# Shaping an antibody against a mycobacterial HNH domain protein

Let's begin with the surface our antibody covers. At one end, a loop near the target's N-terminus offers a leucine among polar neighbours. At the other, a helical stretch presents glutamates, then small hydrophobic side chains, then arginines. This surface belongs to an HNH domain-containing protein from Mycobacteriaceae, and our binder is an antibody Fv.

The target: MCEQLGCGATTDLTVDHIIPLTESPELAHEPLNCRVLCRRHNAMRQDHCTDEEREAVLAAIAARKARRARMA

The starting design: VH: QVQLQQSGAELARPGASVKLSCKASGYTFTNYIIQWLKQRPGQGLEWIGAIDPNDGMTKFTQKFKDKATLTADKSSTTAYMQLSSLASEDSAVYYCARQLVFIYSTGYWGQGTTLTVSS VL: QAVVTQESALTTSPGETVTLTCRSSTGAITEYDIVNWVQEKPDHLFTGLIGGTGYRVPGVPARFSGSLIGDKAALIITGAQTEDEAIYFCALHVNSIWVFGGGTKLTVL

The predicted pose of the binder on its target:
């Protein structure tokens, strides 16, 4: 269940935010900004994301919002 | 600009091993996953596996877990794939590609390395 | 094990909208599934188009978009151009591995 490549731990799991909460607290509950890491791998993560990861998360959120608006 | 430069064509005999390289430039090597793929003539793409250069962890499709070995050298920003016990079905073009770690988006591919295993 | 299925070939004309589809043997593809779309041009020139969450790779023309249609993932090319003649692969991320479809040969006449 830990999403770190090759880990797969199923215990001591935490939620990690791709775009950190210190940068975008409004994304705290956005599933597309969340992933599961074990506590060890979460502790190893630097508290920032790459520009490409940020762009990809924001684009995914926008695409889902646009799809849902068309269905409304 | 992101580049993945792969090593040149290889000719090998059955039973031998070969080590293919993928030199990354234009980005921070340890921040992205390197995937490896196989394309045989007239066949589609097969995903072999991936390596996270930050910690050296790997994942493989079951078919390739005893065929391929993946390593990464941070100092040279180069990923490697070794193929063992070569057979004719290993003749193919092999690609490396860069994946975002947690978004699972793959945009940049190497140019491919052709491996020919002579009977 | 998952099997990913695509149309083997499609033909369109410049200016037309064409839709390529991608089906999983394990069930419906949803907005929470991870699908990549990749273009192959001659001579083995591979380019990522759409990343797993609908992310258009930088530099990819805006006419390319990812979508969901019924139970399938779709790549939509709005206003196809002659340079879009290529083979298009979809890939589904399942159980921490990637499963590729057989590819769709798109001809633009």
């Amino acid at each position: 269940m830990c999403e770190q490549l090759g880990c797969g731990a199923t215990t001591d799991l935490t939620v990690d935010h791709i775009i950190p909460l210190t940068e975008s607290p409004e994304l705290a509950h956005e599933p597309l900004n969340c992933r599961v890491l074990c506590r060890r791998h979460n502790a190893m993560r630097q508290d920032h994301c790459t520009d490409e990861e940020r762009e990809a998360v924001l684009a995914a959120i926008a695409a889902r919002k646009a799809r849902r608006a068309r269905m409304a | 600009q992101v580049q993945l430069q792969q090593s040149g064509a290889e000719l090998a005999r059955p039973g031998a091993s070969v080590k293919l390289s993928c030199k990354a430039s234009g980005y921070t090597f340890t921040n992205y996953i390197i995937q490896w793929l196989k394309q045989r003539p007239g066949q589609g793409l097969e995903w072999i596996g991936a390596i996270d250069p930050n910690d050296g962890m790997t994942k493989f499709t079951q078919k390739f877990k005893d065929k391929a070995t993946l390593t990464a050298d941070k100092s040279s920003t180069t990923a490697y794939m070794q193929l063992s016990s070569l057979a004719s079905e290993d003749s193919a073009v092999y690609y490396c590609a860069r994946q975002l770690v947690f978004i699972y988006s793959t945009g940049y591919w190497g140019q491919g390395t052709t491996l020919t295993v002579s009977s | 094990q998952a099997v990913v299925t695509q149309e083997s070939a499609l033909t369109t004309s410049p200016g037309e909208t064409v839709t390529l589809t991608c089906r999983s043997s394990t069930g419906a593809i949803t907005e929470y599934d991870i699908v990549n779309w990749v273009q192959e041009k001659p001579d083995h020139l591979f380019t990522g188009l759409i990343g797993g969450t609908g992310y258009r790779v930088p530099g990819v023309p805006a006419r390319f978009s990812g979508s969901l249609i019924g139970d399938k993932a779709a790549l939509i090319i709005t206003g196809a151009q002659t340079e879009d003649e290529a083979i298009y692969f979809c890939a589904l991320h399942v159980n921490s591995i990637w499963v590729f479809g057989g590819g769709t040969k798109l001809t633009v006449l």

Numbering runs sequentially along each chain, without any antibody convention. All structures and binding effects here are computed, not measured, and may be mistaken. Each round is compared with the baseline, the best design so far.

## Round 1

We start with light-chain E31->L + Y55->M. The glutamate lies against target R64 and forms salt bridges with R67 and R68, while the tyrosine rests on target E55 and A56.

The variant ranks lower, and it cannot be placed reliably on the target. Losing a negative charge beside arginines could explain this, as could losing the aromatic ring; we cannot separate them.

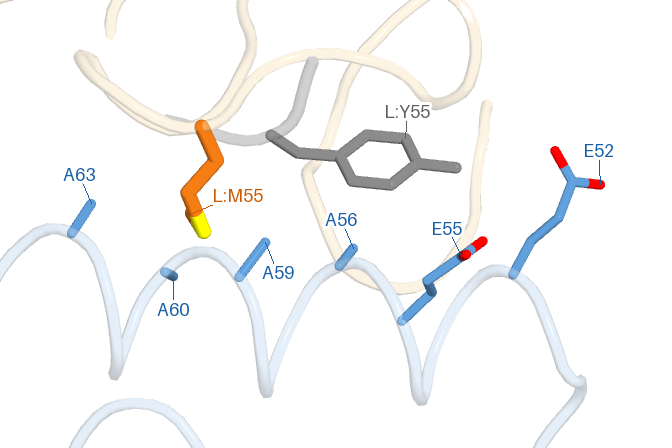
Light-chain Y55->M is overlaid on the earlier pose near target E55, A56 and A60, with the old side chain gray, the new one orange and target residues blue. The close-ups each come from a single predicted structure, whose polar contacts are dashed; a bond that most other predictions lack is treated as absent in the text.

## Round 2

Next comes heavy-chain Y32->W + L100->W. Both original residues lean on target E52, and the tyrosine also hydrogen-bonds to it.

Predicted affinity decreases, and no dependable pose emerges. Tryptophan lacks tyrosine's hydroxyl and is much larger than leucine, so the pair may crowd that glutamate.

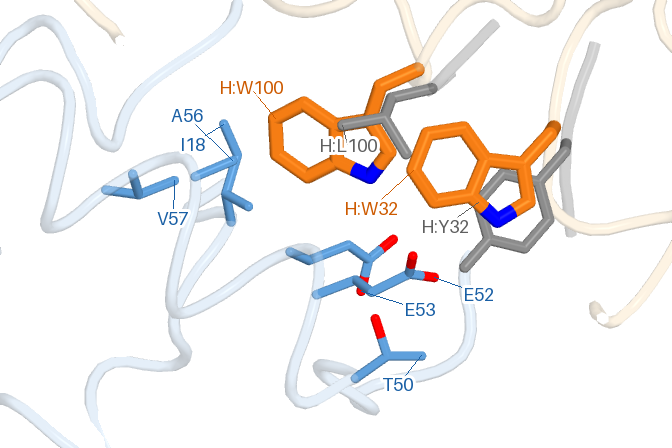
Heavy-chain Y32->W + L100->W appears with target T50, E52 and E53.

## Round 3

Now consider heavy-chain Y32->R + D52->W. The tyrosine, remember, engages target E52. The aspartate hydrogen-bonds to target Q4 and touches L5.

This is a poorer predicted binder, with an uncertain placement. Arginine could in principle pair with a glutamate, but it may not fit here, or the tryptophan may be too bulky for the target's loop.

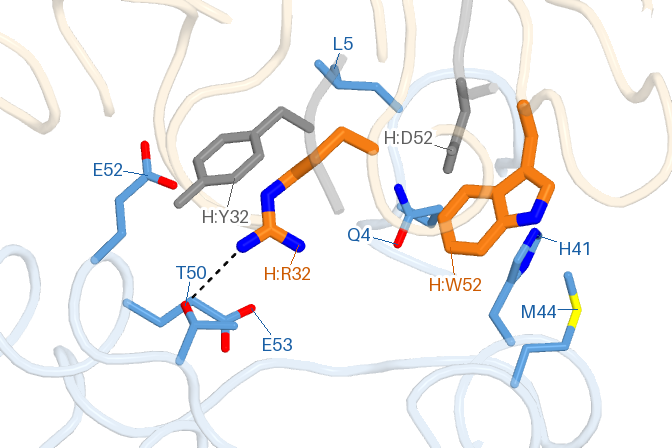
Heavy-chain Y32->R + D52->W is shown with target Q4, L5 and E52.

## Round 4

Our substitution here is light-chain T53->P, in CDR-L2, where the threonine sits against target A60.

Predicted affinity increases sharply, and this becomes the baseline. Proline keeps that contact and adds a hydrogen bond between its backbone and that of target A60. Elsewhere, light-chain E31 settles against target R67, while heavy-chain N31 eases away from target T50. Proline restricts backbone motion, so it plausibly holds the loop in a shape that suits the helix.

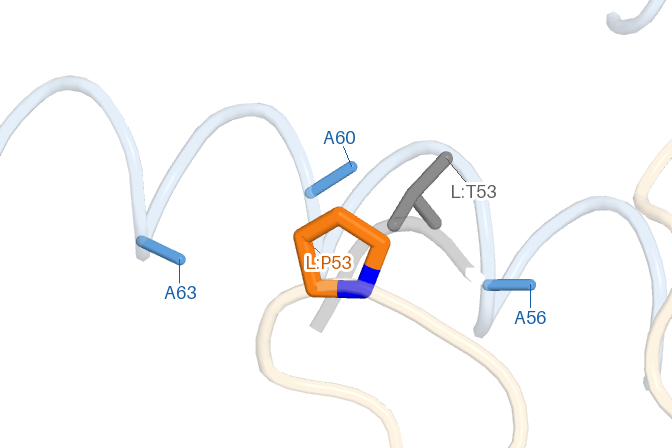
Light-chain T53->P is drawn beside target A56, A60 and A63.

## Round 5

In CDR-H3 we have heavy-chain I103->P. The isoleucine nestles against target I18, E53 and A56.

The variant is far inferior by the score, and its binding geometry is unresolved. Proline probably cannot cover the same hydrophobic surface, and it may also distort the loop.

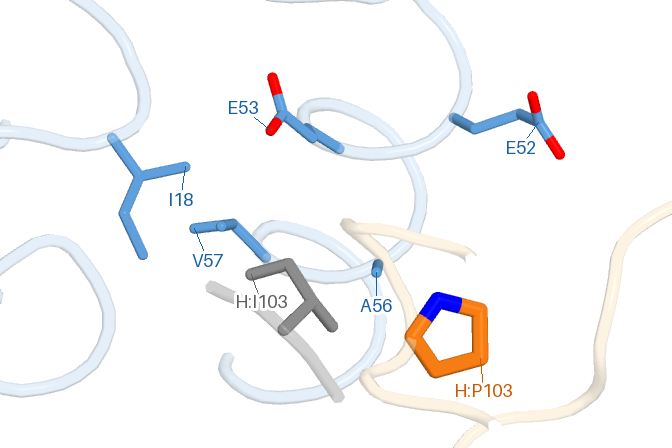
Heavy-chain I103->P is overlaid on the earlier pose, with target I18, E53 and A56.

## Round 6

Take heavy-chain N31->A. In the baseline, this asparagine only grazes target H48 and T50.

Predicted affinity is essentially unchanged, so the asparagine stays. Alanine still brushes target T50, suggesting that this peripheral side chain contributes little.

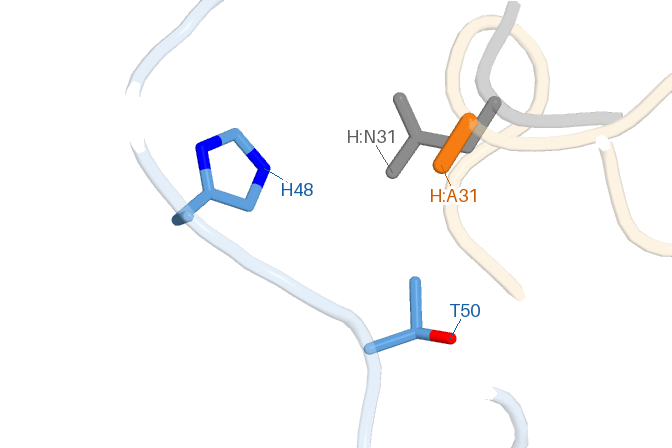
Heavy-chain N31->A appears next to target H48 and T50.

## Round 7

We turn to light-chain P58->K, where the proline makes glancing contact with target E55.

The variant ranks about level, and the baseline stands. Lysine finds no lasting partner on the target. A flexible charge near an opposite one may simply remain in water.

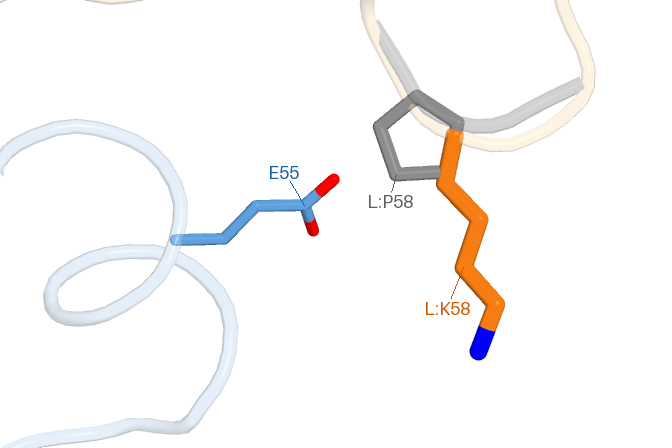
Light-chain P58->K is shown with target E55.

## Round 8

Heavy-chain L100->N replaces the leucine that lies against target E52.

We get a much poorer predicted binder, with no trustworthy pose. Asparagine is roughly leucine's size but polar, so the loss of nonpolar packing is a likely cause.

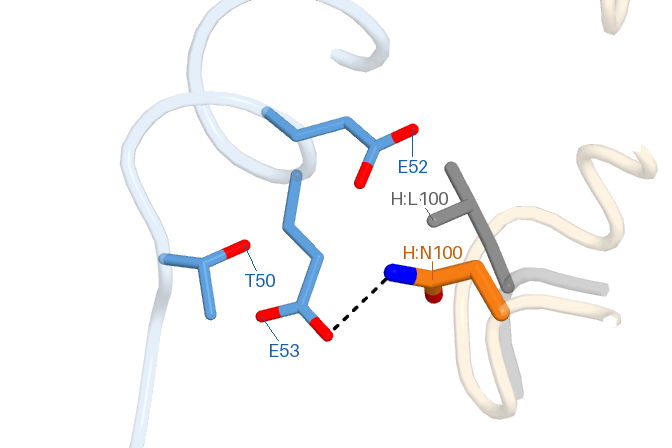
Heavy-chain L100->N is drawn with target T50, E52 and E53.

## Round 9

This round combines heavy-chain D55->N + light-chain P58->K. The aspartate hydrogen-bonds to target Q4, and the proline skims target E55.

The pair ranks higher, and both substitutions enter the baseline. Asparagine keeps the bond to target Q4, while lysine hardly reaches E55. Heavy-chain M57 gains contact with target Q4 and C7, and heavy-chain N31 returns to target T50. Some helix contacts lapse, including the backbone bond from light-chain P53.

Since lysine alone changed little, the asparagine is the likelier contributor. A neutral amide may offer the hydrogen bond at a lower cost of shedding water.

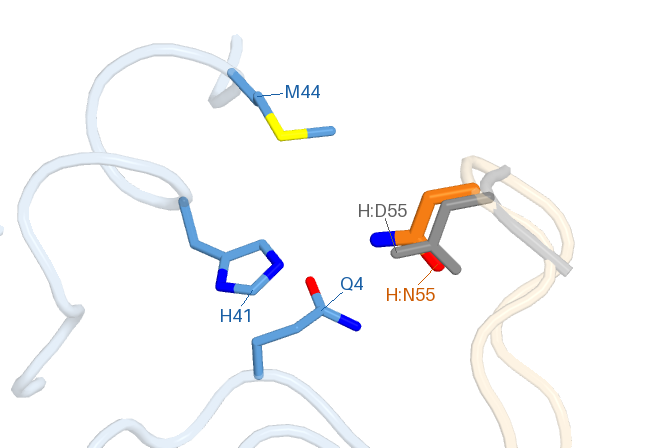
Heavy-chain D55->N appears with target Q4, H41 and M44.

## Round 10

Nearby is heavy-chain A50->N. The alanine's methyl group meets target L5.

Predicted affinity decreases steeply. Asparagine still touches target L5, but heavy-chain D52 no longer does, and light-chain E31 loses its salt bridge to target R67. New packing on target T50, E53 and V57 does not compensate. A larger, polar group probably fits badly around the leucine.

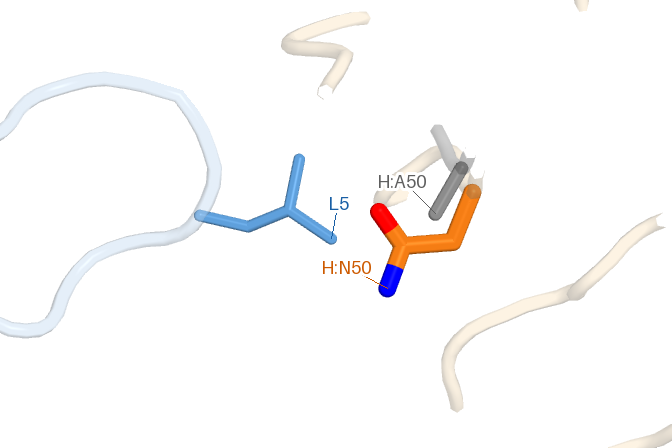
Heavy-chain A50->N is shown beside target L5.

## Round 11

Light-chain K58->P restores the original residue, removing a lysine that only brushes target E55.

The two designs are comparable by the score, so the baseline keeps its lysine. Proline makes no stable target contact, although the helix contacts lost in round 9 return. This variant retains heavy-chain N55 without the lysine, which supports crediting that round's gain to the asparagine.

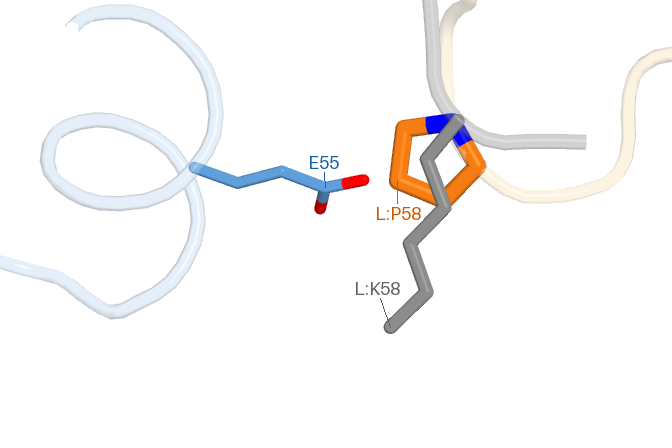
Light-chain K58->P is drawn with target E55.

## Round 12

Light-chain V57->I adds a carbon to a residue that has no consistent contact with the target.

The result is a better predicted binder, and we carry it forward. Isoleucine does not engage the target either. However, the backbones of light-chain P53 and G54 now hydrogen-bond to target R67, which gives up its salt bridge with light-chain E31. The effect is presumably indirect, perhaps through packing that adjusts CDR-L2.

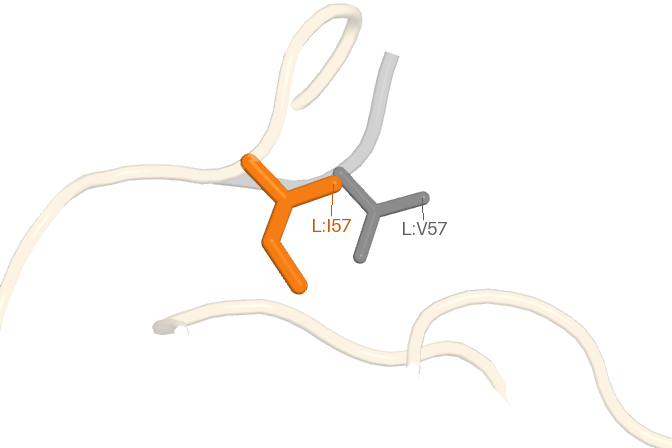
Light-chain V57->I is shown with no target residue near enough to draw.

## Round 13

Heavy-chain L100->N comes up again, on the updated baseline. The leucine still rests on target E52.

The variant ranks far lower, and this time we have a pose to inspect. Asparagine touches and hydrogen-bonds to target E53. Meanwhile, target E52 loses its hydrogen bond with heavy-chain Y32 and its salt bridge with heavy-chain R98, and added light-chain contacts do not make up for it. Leucine seems to help hold the arrangement around that glutamate together.

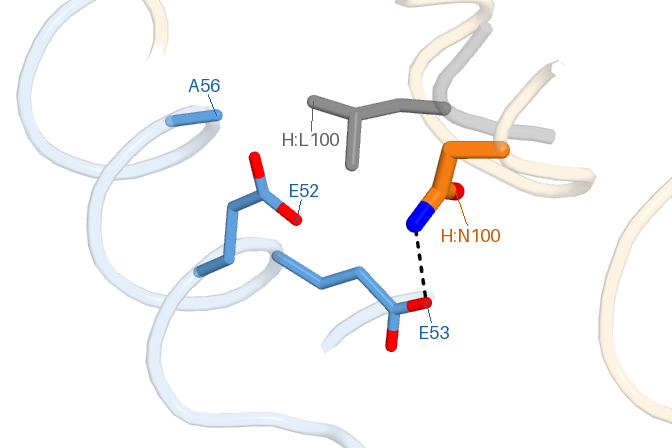
Heavy-chain L100->N appears with target E52, E53 and A56.

## Round 14

Now we have heavy-chain D52->Y + light-chain Y55->I. The aspartate bonds to target Q4 and touches L5; the light-chain tyrosine covers target A56, A59 and A60.

This design is inferior by the score. Isoleucine covers the same alanines, but the new heavy-chain tyrosine scarcely meets target Q4 and L5. CDR-H3 gains contacts with target E53 while losing packing on E3, I18 and L37. The lost aspartate contacts are a reasonable suspect, though neither substitution is tested alone.

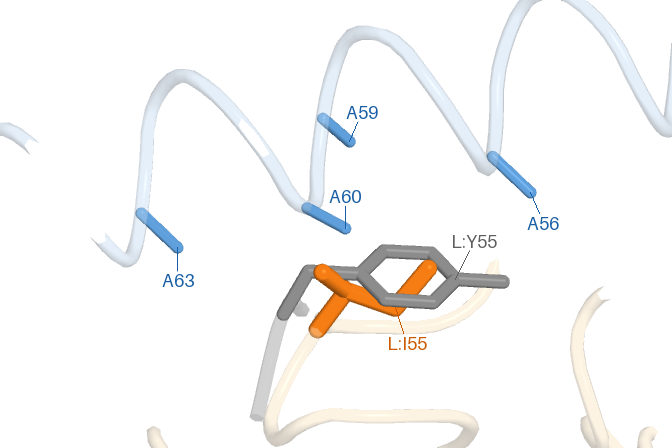
Light-chain Y55->I is drawn against target A56, A59 and A60.

## Round 15

With heavy-chain A50->P, we return to the alanine touching target L5.

It is a far poorer predicted binder. Proline keeps the contact, and heavy-chain M57 joins it, but heavy-chain I33 and D52 both lose the leucine, and that aspartate's bond to target Q4 disappears. As with asparagine, a larger residue here appears to disturb its neighbours, and proline may strain the backbone too.

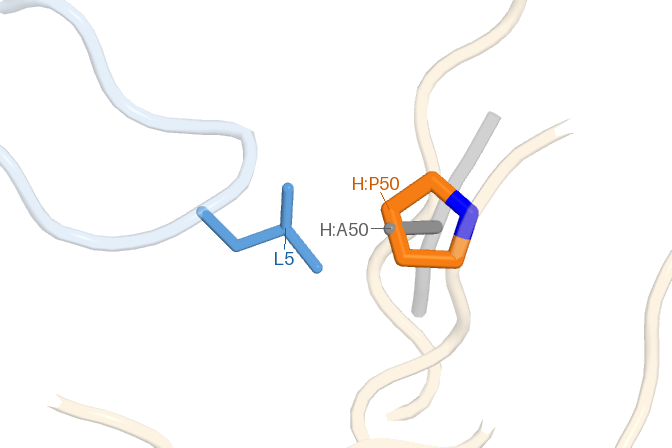
Heavy-chain A50->P is shown with target L5.

## Round 16

Consider heavy-chain I33->K + D52->N. Both original residues contact target L5, and the aspartate also bonds to target Q4.

Predicted affinity decreases greatly, leaving no reliable pose. Placing a charged lysine against leucine is probably costly, but we cannot rule out a contribution from the asparagine.

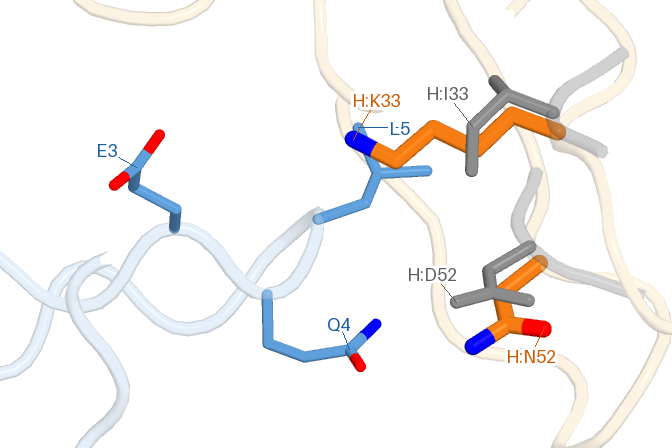
Heavy-chain I33->K + D52->N is overlaid on the earlier pose, with target E3, Q4 and L5.

## What this target wants

The best design is the baseline from round 12. It carries heavy-chain D55->N and light-chain T53->P + V57->I + P58->K, ranks far higher than the start, and has a confidently predicted interface.

Its sequence: VH: QVQLQQSGAELARPGASVKLSCKASGYTFTNYIIQWLKQRPGQGLEWIGAIDPNNGMTKFTQKFKDKATLTADKSSTTAYMQLSSLASEDSAVYYCARQLVFIYSTGYWGQGTTLTVSS VL: QAVVTQESALTTSPGETVTLTCRSSTGAITEYDIVNWVQEKPDHLFTGLIGGPGYRIKGVPARFSGSLIGDKAALIITGAQTEDEAIYFCALHVNSIWVFGGGTKLTVL

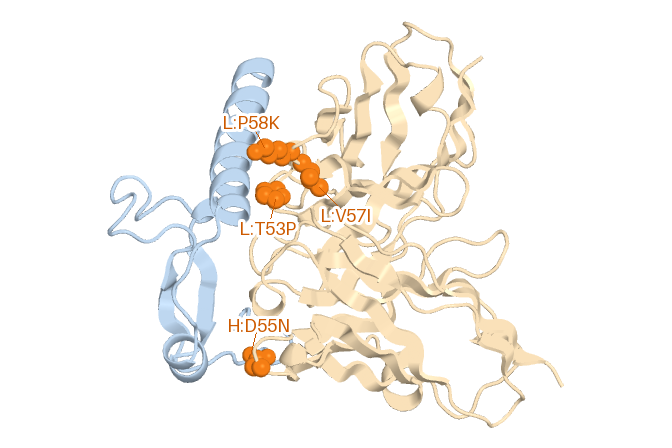
The whole final complex shows the target in pale blue and the binder in pale orange, with side chains changed from the start as orange spheres.

At the target's loop, the predictions favor a snug setting for L5: a small alanine at heavy-chain 50, with hydrophobic heavy-chain I33 alongside. Target Q4 takes hydrogen bonds from heavy-chain D52 and N55, with the neutral amide preferred at 55. The case for keeping heavy-chain I33 and D52 rests on their contacts and on paired substitutions.

In the middle, they favor leucine at heavy-chain 100, beside heavy-chain Y32 and R98 as they hold target E52. Hydrophobic heavy-chain I103 covers target I18, A56 and V57. Aromatic heavy-chain F102 also packs broadly, though it is never varied.

Along the helix, they favor proline at light-chain 53, with isoleucine at light-chain 57 apparently helping indirectly. Light-chain Y55 covers the target's alanines, and light-chain E31 pairs with target R68. Light-chain K58 forms a salt bridge with target E55 in the final model, yet exchanging lysine and proline there makes little difference when tested.

For predicted affinity, then, avoid larger residues at heavy-chain 50, a polar replacement at heavy-chain 100 and proline at heavy-chain 103, and be wary of added bulk or charge around target L5.